Mutating a nanobody against citrate lyase acyl carrier protein

The target was a bacterial citrate lyase acyl carrier protein.

Target sequence: MEIIKDALAGTLESSDVMVRIGPCDEPGIHLELESLVKQQFGNAIERVARETLAKLGVERAHVVIDDKGALECVLRARVQAAVMRAAEQTEIQWGAI

Starting nanobody, numbered sequentially along the chain: QVQLQESGGGLVQAGGSLRLSCAVSGSTLSPYYMGWYRQAPGKQREFVASIDIYGRARYRDSVKGRFTISRDNAKNTVYLQMNSLKPEDTAVYYCNAHIYSRSSPDGWEDYWGQGTQVTVSS

In silico complex, binder last:
């Protein structure tokens, strides 16, 4: 799945995570992580995010994860939502009037 | 309500410069993320540059060093300064903005402008 635009999913509220994904010219997943539990769970958070991106077939992206203590299932859902939004490019749409 | 209004496109000689602007109206919140995309005839739309609310910018490799994105949060406006323009930069340039809606738990809304033509003659 190709990342063709910037997209976001999730919030910065407690027990949630905000995932930002954007196009990247360089191969691979270029990930930045901020988390309330980074020292304890940062490796697990990054692994889950990278696994989810791999299952979705994302080979190149810039990813920013801002975690406020999300459960693993929430993180997977937000990564998936961000990818779906960022890969869904068909036409340029005029903003709502 | 939310509208994106692009301006600054036109015809320019190779090596020249243009400055694009995109103003966001109809929102009381500053966009979290603003960016520029471009689409040449017969090609897919491609990312050019983006900038977040904190001023962190990213660029497509082919425009790094030639293009500069900046924003004025007081005016909800993003700019793209395009220097050393090449014929390959010819495209319709589209503005994009990501605005958070408090009305839903994951209410990210993205908006697009109508595009402005940039034509670079050799």
């Amino acid at each position: 799945m190709e990342i063709i635009k910037d997209a976001l999913a999730g919030t910065l509220e407690s027990s949630d995570v905000m995932v930002r994904i954007g196009p990247c010219d360089e191969p691979g997943i270029h990930l930045e992580l901020e988390s309330l539990v980074k020292q304890q769970f940062g490796n697990a958070i990054e692994r889950v995010a990278r696994e989810t991106l791999a299952k979705l077939g994302v080979e190149r992206a810039h990813v920013v994860i801002d975690d406020k203590g999300a459960l693993e299932c929430v993180l997977r859902a937000r990564v998936q939502a961000a990818v779906m939004r960022a890969a869904e490019q068909t036409e340029i749409q005029w903003g709502a009037i | 309500q939310v509208q994106l209004q692009e301006s600054g496109g036109g015809l320019v000689q190779a090596g020249g410069s243009l400055r694009l602007s995109c103003a966001v109206s109809g929102s009381t919140l500053s966009p979290y993320y603003m960016g520029w995309y471009r689409q040449a005839p017969g090609k897919q739309r491609e990312f050019v540059a983006s900038i977040d609310i904190y001023g962190r910018a990213r660029y497509r490799d082919s425009v790094k060093g030639r293009f500069t994105i900046s924003r004025d949060n007081a005016k909800n406006t993003v700019y793209l300064q395009m220097n050393s323009l090449k014929p390959e930069d010819t495209a319709v340039y589209y503005c994009n903005a990501h605005i958070y809606s408090r009305s839903s738990p994951d209410g990210w809304e993205d908006y697009w402008g109508q595009g402005t033509q940039v034509t670079v003659s050799s």

All structures and effects on binding described here were predicted by computation, and none was measured in an experiment.

1. The first mutant combined Y33->H in CDR1 with D110->Q in CDR3, and predicted affinity fell sharply. Y33 had rested against target D6, whereas the histidine hydrogen-bonded to that aspartate and touched target L8. At position 110, a salt bridge to target K5 became a neutral hydrogen bond. The nanobody shifted, and its R102 found target E13. Giving up the charge pair with K5 may have been costly, but the mutations were not tested separately. The starting design remained the template, the best design so far and the basis for the next mutant.

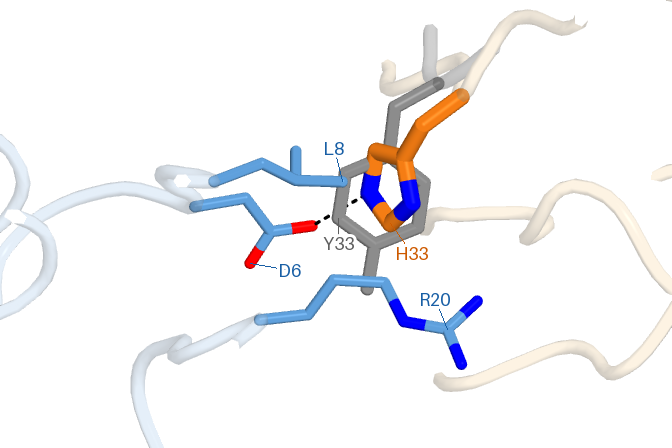
Y33->H near target D6, L8 and R20, with the old side chain in gray, the new one in orange and target residues in blue. These views use one predicted model apiece and draw its polar contacts as dashes; the discussion ignores those that don't recur across predictions.

2. Y33->R with H98->Y was strongly disfavored by the calculation. The nanobody adopted a different pose, in which R33 left target D6 and paired with target D66. In CDR3, H98 had hydrogen-bonded to the backbone of target D6 while touching L8; the tyrosine lay against target L8 and R20 without that bond. A long cation and a larger ring may have fitted poorly in the original arrangement, and the new salt bridge evidently did not compensate.

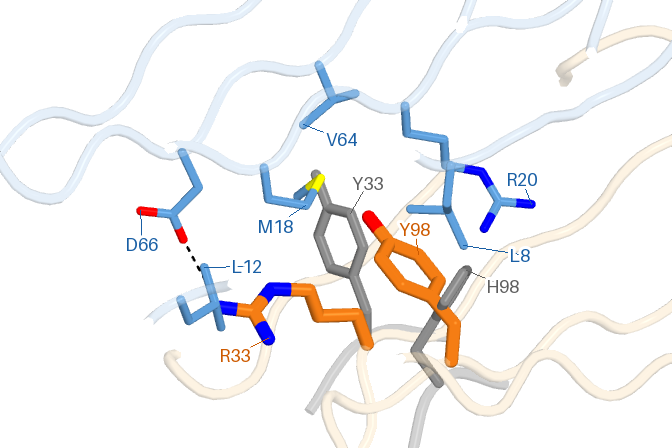
H98->Y and Y33->R, with the old binder laid onto the new pose, among target L8, M18, R20 and D66.

3. With R56->K in CDR2 and W108->V in CDR3, predicted binding was stronger. R56 had sat close to target R20, a pairing of like charges, while the lysine formed a salt bridge with target E32. The valine gave up the tryptophan's contacts with target L8, A9 and M18 and its hydrogen bond to the G10 backbone, and leaned on target R85 instead. As the pose shifted, binder H98 exchanged its hydrogen bond to target D6 for simple contact, and Y33 moved off D6. Turning a repulsion into an attraction was a plausible source of the gain, although the smaller residue at 108 may also have let the loop settle. This mutant became the template.

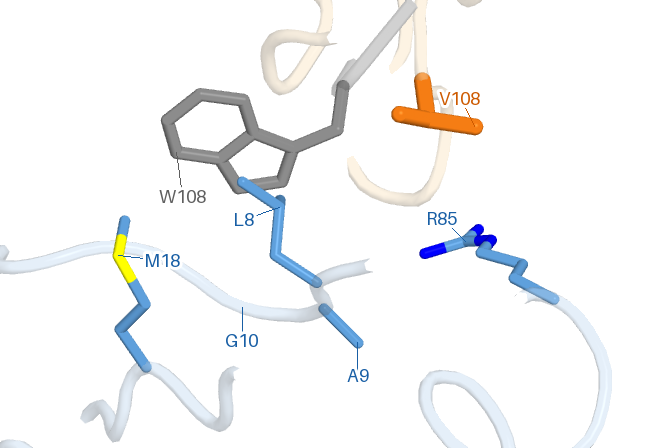
W108->V beside target L8, A9, G10, M18 and R85.

4. Computed binding went down steeply for K56->R, R58->Y, H98->F and V108->W. No reliable pose emerged, so only the template's contacts could be examined. There, R58 in CDR2 formed a salt bridge with target D6, hydrogen-bonded to the P23 backbone and lay against G22 and H62. Tyrosine could not have supplied that charge. The mutant also undid both earlier substitutions and put a nonpolar ring at 98, leaving several possible causes.

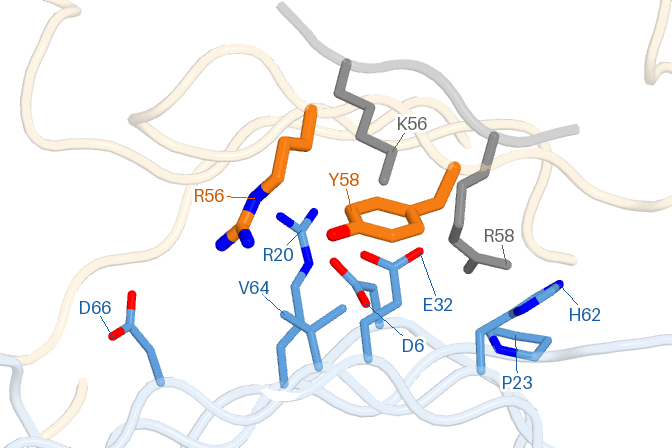
R58->Y and K56->R, with target D6, R20, P23, E32 and H62.

5. Y33->I together with K56->R was expected to reduce affinity greatly. In the template, Y33 covered target L8 and R20, and K56 paired with target E32. The mutant could not be placed with confidence. A beta-branched isoleucine might have fitted that surface badly, or arginine might again have met target R20, and the result did not distinguish these possibilities.

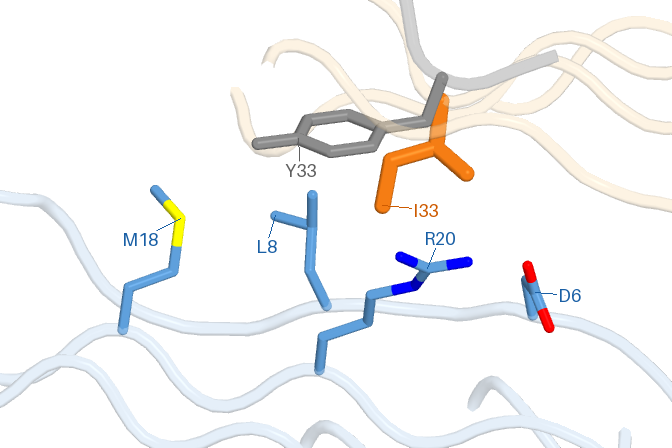
Y33->I with target D6, L8, M18 and R20.

6. For L29->S in CDR1 and H98->L, predicted binding was much weaker. Position 29 had no persistent contact with the target as either residue, and L98 lay along target D6, A7 and L8 just as the histidine had. The differences appeared elsewhere as the pose shifted. Binder D52 lost its salt bridge to target R20, and V108 left target R85. Meanwhile, binder S50 gained a hydrogen bond to R20, and Y32 reached target L8 and M18. Contacts at the mutated positions did not explain the drop.

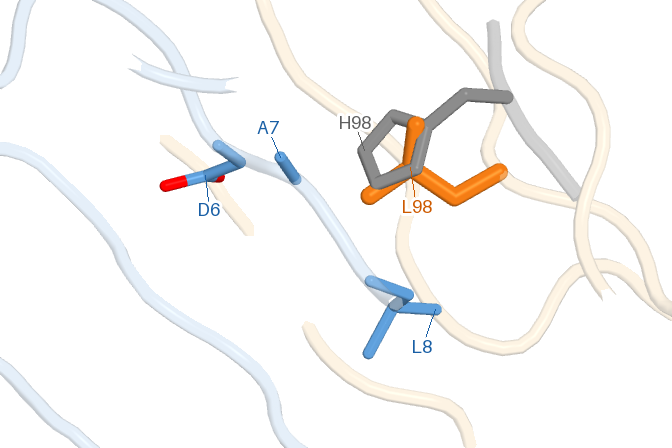
H98->L alongside target D6, A7 and L8.

7. The CDR2 pair S50->E and R58->Y brought a large fall in predicted affinity. Both original side chains had engaged target D6, the serine through a hydrogen bond and the arginine through a salt bridge. The calculation gave no dependable structure for the mutant. Chemically, it removed a positive partner of D6 and put a negative charge beside it, which would probably have made the aspartate hard to bury.

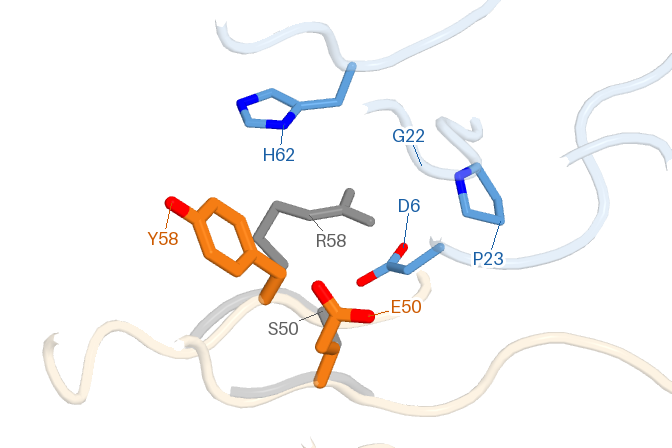
R58->Y and S50->E, with the mutant laid onto the earlier design's pose, near target D6, G22, P23 and H62.

8. The calculation heavily disfavored Y33->G with K56->H. Glycine left no side chain to cover target L8 and R20. Histidine, shorter than lysine and mostly neutral, was an unlikely substitute in the salt bridge to target E32. These explanations rested on the template alone, since the mutant's position on the target was uncertain.

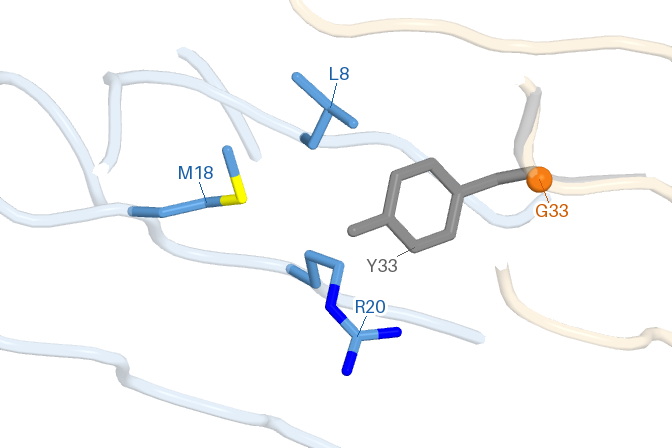
Y33->G, with the mutant laid onto the earlier design's pose, near target L8, M18 and R20.

9. When Y54->R in CDR2 was paired with H98->L, computed binding went up. Neither tyrosine nor arginine at 54 touched the target consistently. L98 kept the histidine's contacts with target D6, A7 and L8, while binder V108 lost contact with target R85. Leucine seemed a reasonable match for this partly nonpolar stretch, but the same mutation had appeared in mutant 6 with the opposite result. Its value therefore appeared to depend on the accompanying change, and the contacts offered no clear reason for the gain. Both mutations were carried into the new template.

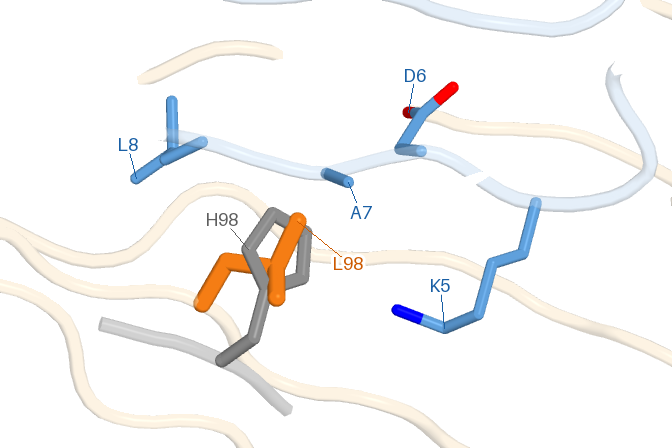
H98->L against target K5, D6, A7 and L8.

10. Two conservative CDR3 mutations, L98->M and V108->L, were expected to reduce affinity substantially. M98 touched the same target residues as the leucine, D6, A7 and L8. L108 kept the valine's contact with target L8 and also reached R85. No contact was lost to account for the result. Both positions bordered target L8, so longer side chains may have crowded the site, and methionine's flexibility could have added a cost.

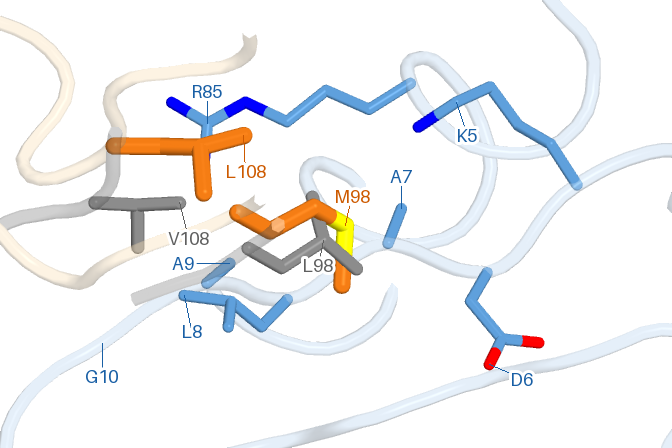
L98->M and V108->L, with target D6, A7, L8 and R85.

11. Predicted affinity dropped a long way with R58->K and N96->F, and no convincing pose was found. In the template, R58 bridged target D6 and the P23 backbone while lying against H62. Lysine kept the charge but lacked the flat guanidinium group that can donate hydrogen bonds in several directions. N96, at the base of CDR3, had only grazed target K5, and a phenyl ring there may have been too bulky. Either change could have been responsible.

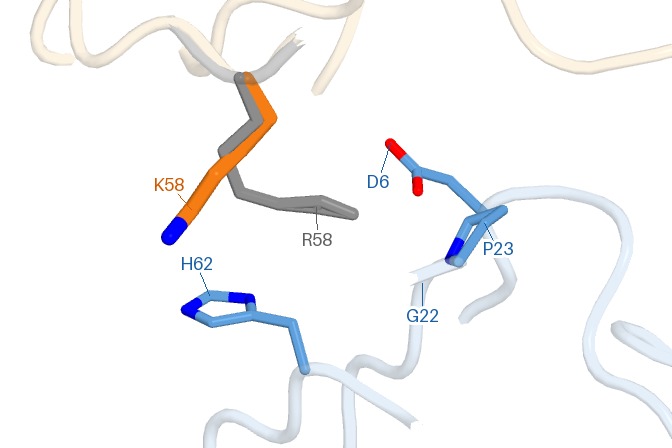
R58->K, with the mutant laid onto the earlier design's pose, near target D6, G22, P23 and H62.

12. S50->R plus D52->Y made predicted binding far weaker. S50 had hydrogen-bonded to target D6, and D52 had paired with target R20. The mutant yielded no trustworthy complex. Although arginine might seem a good partner for D6, it introduced bulk and positive charge near target R20 just as the neighboring acid was removed. Two large residues probably overfilled a site that had held small polar ones.

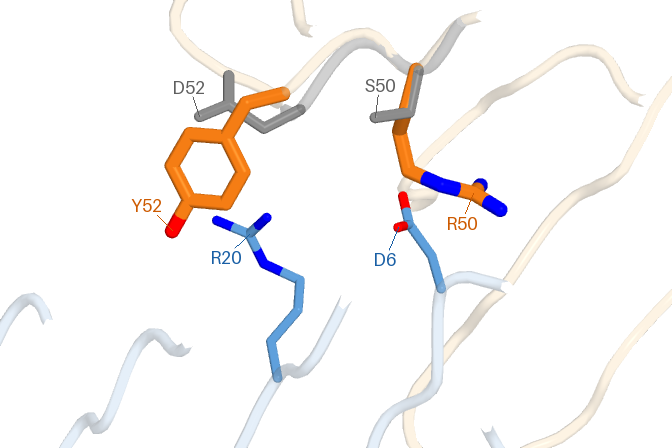
D52->Y and S50->R, with the mutant laid onto the earlier design's pose, near target D6 and R20.

13. Y33->F with G107->A was disfavored by the calculation. The phenylalanine preserved the tyrosine's contacts with target L8 and R20 and also touched D6. Position 107 in CDR3 stayed clear of the target, and binder R54 gained a salt bridge to target E34. These contacts did not account for the decline. Loss of the tyrosine hydroxyl, or of backbone freedom at the glycine, may have mattered.

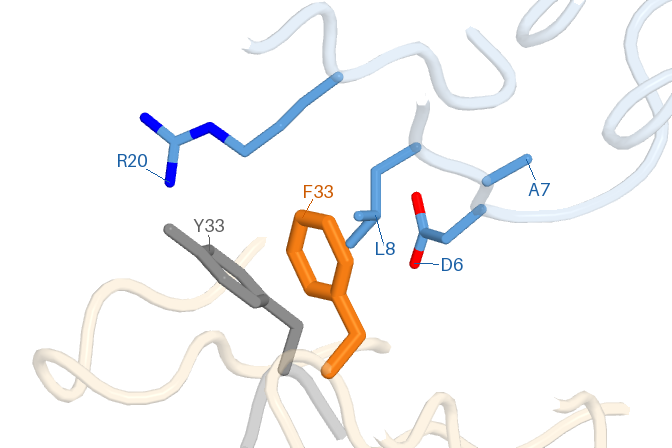
Y33->F with target D6, A7, L8 and R20.

14. Computed binding went down with L98->E and D110->E. E98 formed salt bridges to target K5 and R85 and a hydrogen bond to the L8 backbone, while still touching A7 and L8. E110 retained the aspartate's bridge to K5. The interface looked richer, but a carboxylate must shed water to enter a partly nonpolar site, and that cost may have outweighed the new bonds. The longer acid at 110 could also have contributed.

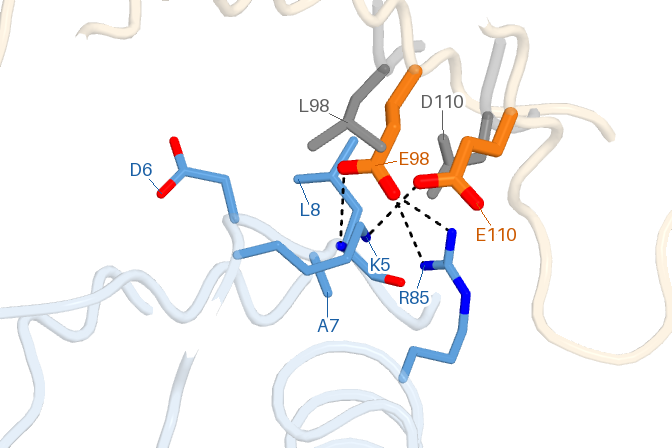
L98->E and D110->E, with target K5, A7, L8 and R85.

15. K56->T combined with N96->D left predicted affinity essentially unchanged. The threonine lost the salt bridge to target E32, while the aspartate turned a glancing contact with target K5 into a salt bridge. The loss and gain may have cancelled, or neither may have mattered much. In either case, a cation at 56 was not indispensable in this setting. The template was kept.

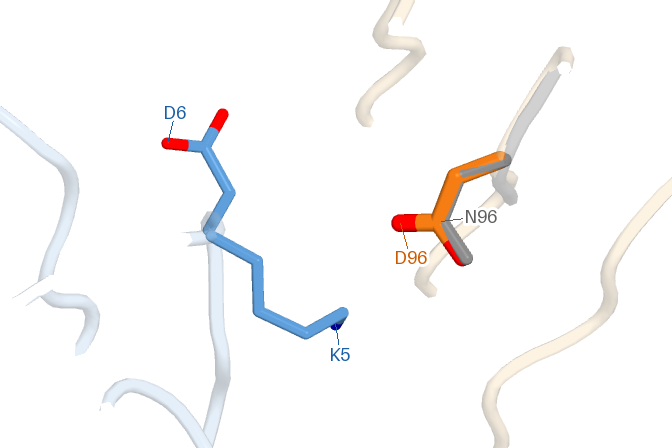
N96->D near target K5 and D6.

16. The combination of L29->S, Y33->L, Y100->L and S104->A was expected to enhance affinity. Positions 29 and 104 made no steady contact before or after. Y33 had lain on target L8 and R20, whereas L33 sat against D6 and R20, and binder Y32 took up contact with L8. In CDR3, Y100 had touched target T11, L12 and M18 and hydrogen-bonded to E13; the leucine kept only M18. Target R20 exchanged its salt bridge with binder D52 for a hydrogen bond with S50, and the backbone of binder P105 gained a hydrogen bond to target R85. The smaller leucines may have allowed the loops to seat better, although no single mutation could be credited. All four entered the template, including the L29->S that had been part of mutant 6.

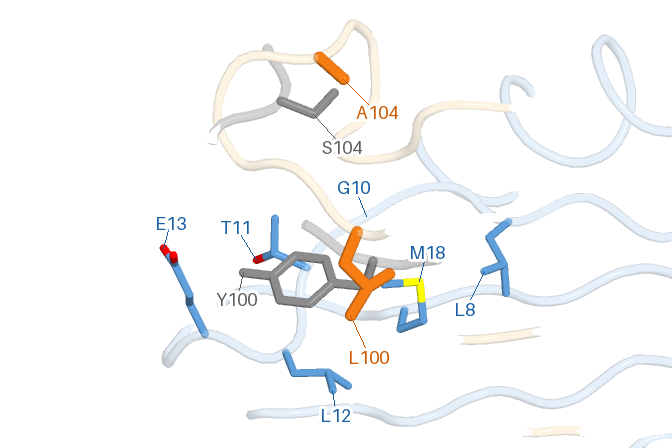
Y100->L and S104->A, with target T11, L12, E13 and M18.

17. With S29->F, K56->R, L98->F and A104->S, predicted affinity fell markedly. F29 remained away from the target, R56 kept the bridge to target E32, F98 still lay along target D6, A7 and L8, and S104 brushed target R85. Binder L33 gained contact with target L8, but P105 lost its backbone bond to target R85, D106 left target A81, and framework W112 left target K5. The larger ring at 98 may have eased CDR3 away from the surface, though the other mutations could have shared the blame. The template stayed as it was.

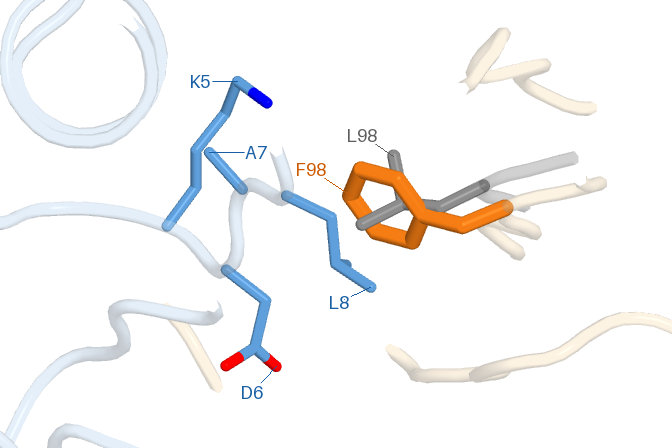
L98->F beside target K5, D6, A7 and L8.

Mutant 16 was the best design overall, with a confidently modelled interface and much stronger predicted binding than the start. It carried L29->S, Y33->L, Y54->R, R56->K, H98->L, Y100->L, S104->A and W108->V.

Final sequence: QVQLQESGGGLVQAGGSLRLSCAVSGSTSSPYLMGWYRQAPGKQREFVASIDIRGKARYRDSVKGRFTISRDNAKNTVYLQMNSLKPEDTAVYYCNALILSRSAPDGVEDYWGQGTQVTVSS

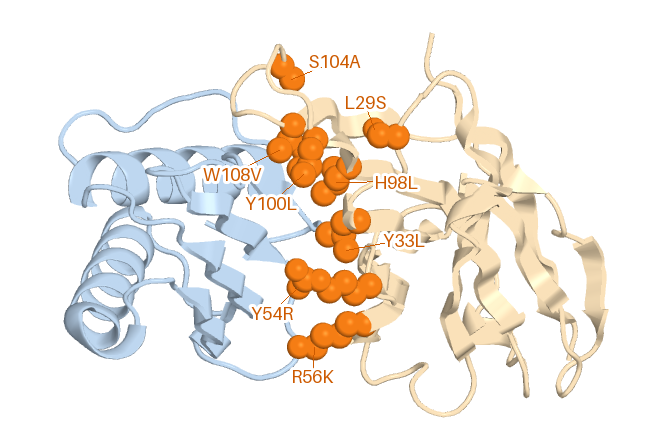
The whole final complex, with the target in pale blue, the binder in pale orange and side chains that differ from the start as orange spheres.

Taken together, the predictions favored compact nonpolar side chains along the target surface formed by D6, A7, L8, M18 and R20: leucine at binder positions 33, 98 and 100, and valine at 108, with Y32 also covering target L8. The fit appeared specific, since mutants with isoleucine at 33, methionine at 98 or leucine at 108 all had weaker predicted binding.

Around that patch, the calculations favored keeping the polar partners. Binder S50 hydrogen-bonded to target D6 and R20, and R58 held the target's P23 backbone and H62. Binder D110 paired with target K5, D106 with R85, R102 with E13 and K56 with E32, although the last pair could be traded away without a predicted net loss. The framework contributed too, with Y37 and W112 against target K5, F47 against P23 and R45 paired with E88.

The predictions disfavored mutants that enlarged S50, replaced R58, restored arginine at 56, or placed phenylalanine, tyrosine or glutamate at 98. Because mutations always came in groups, these were patterns rather than isolated effects. Extra salt bridges did not reliably raise computed affinity, and the favored design gave up several of its original contacts for what appeared to be a better fit.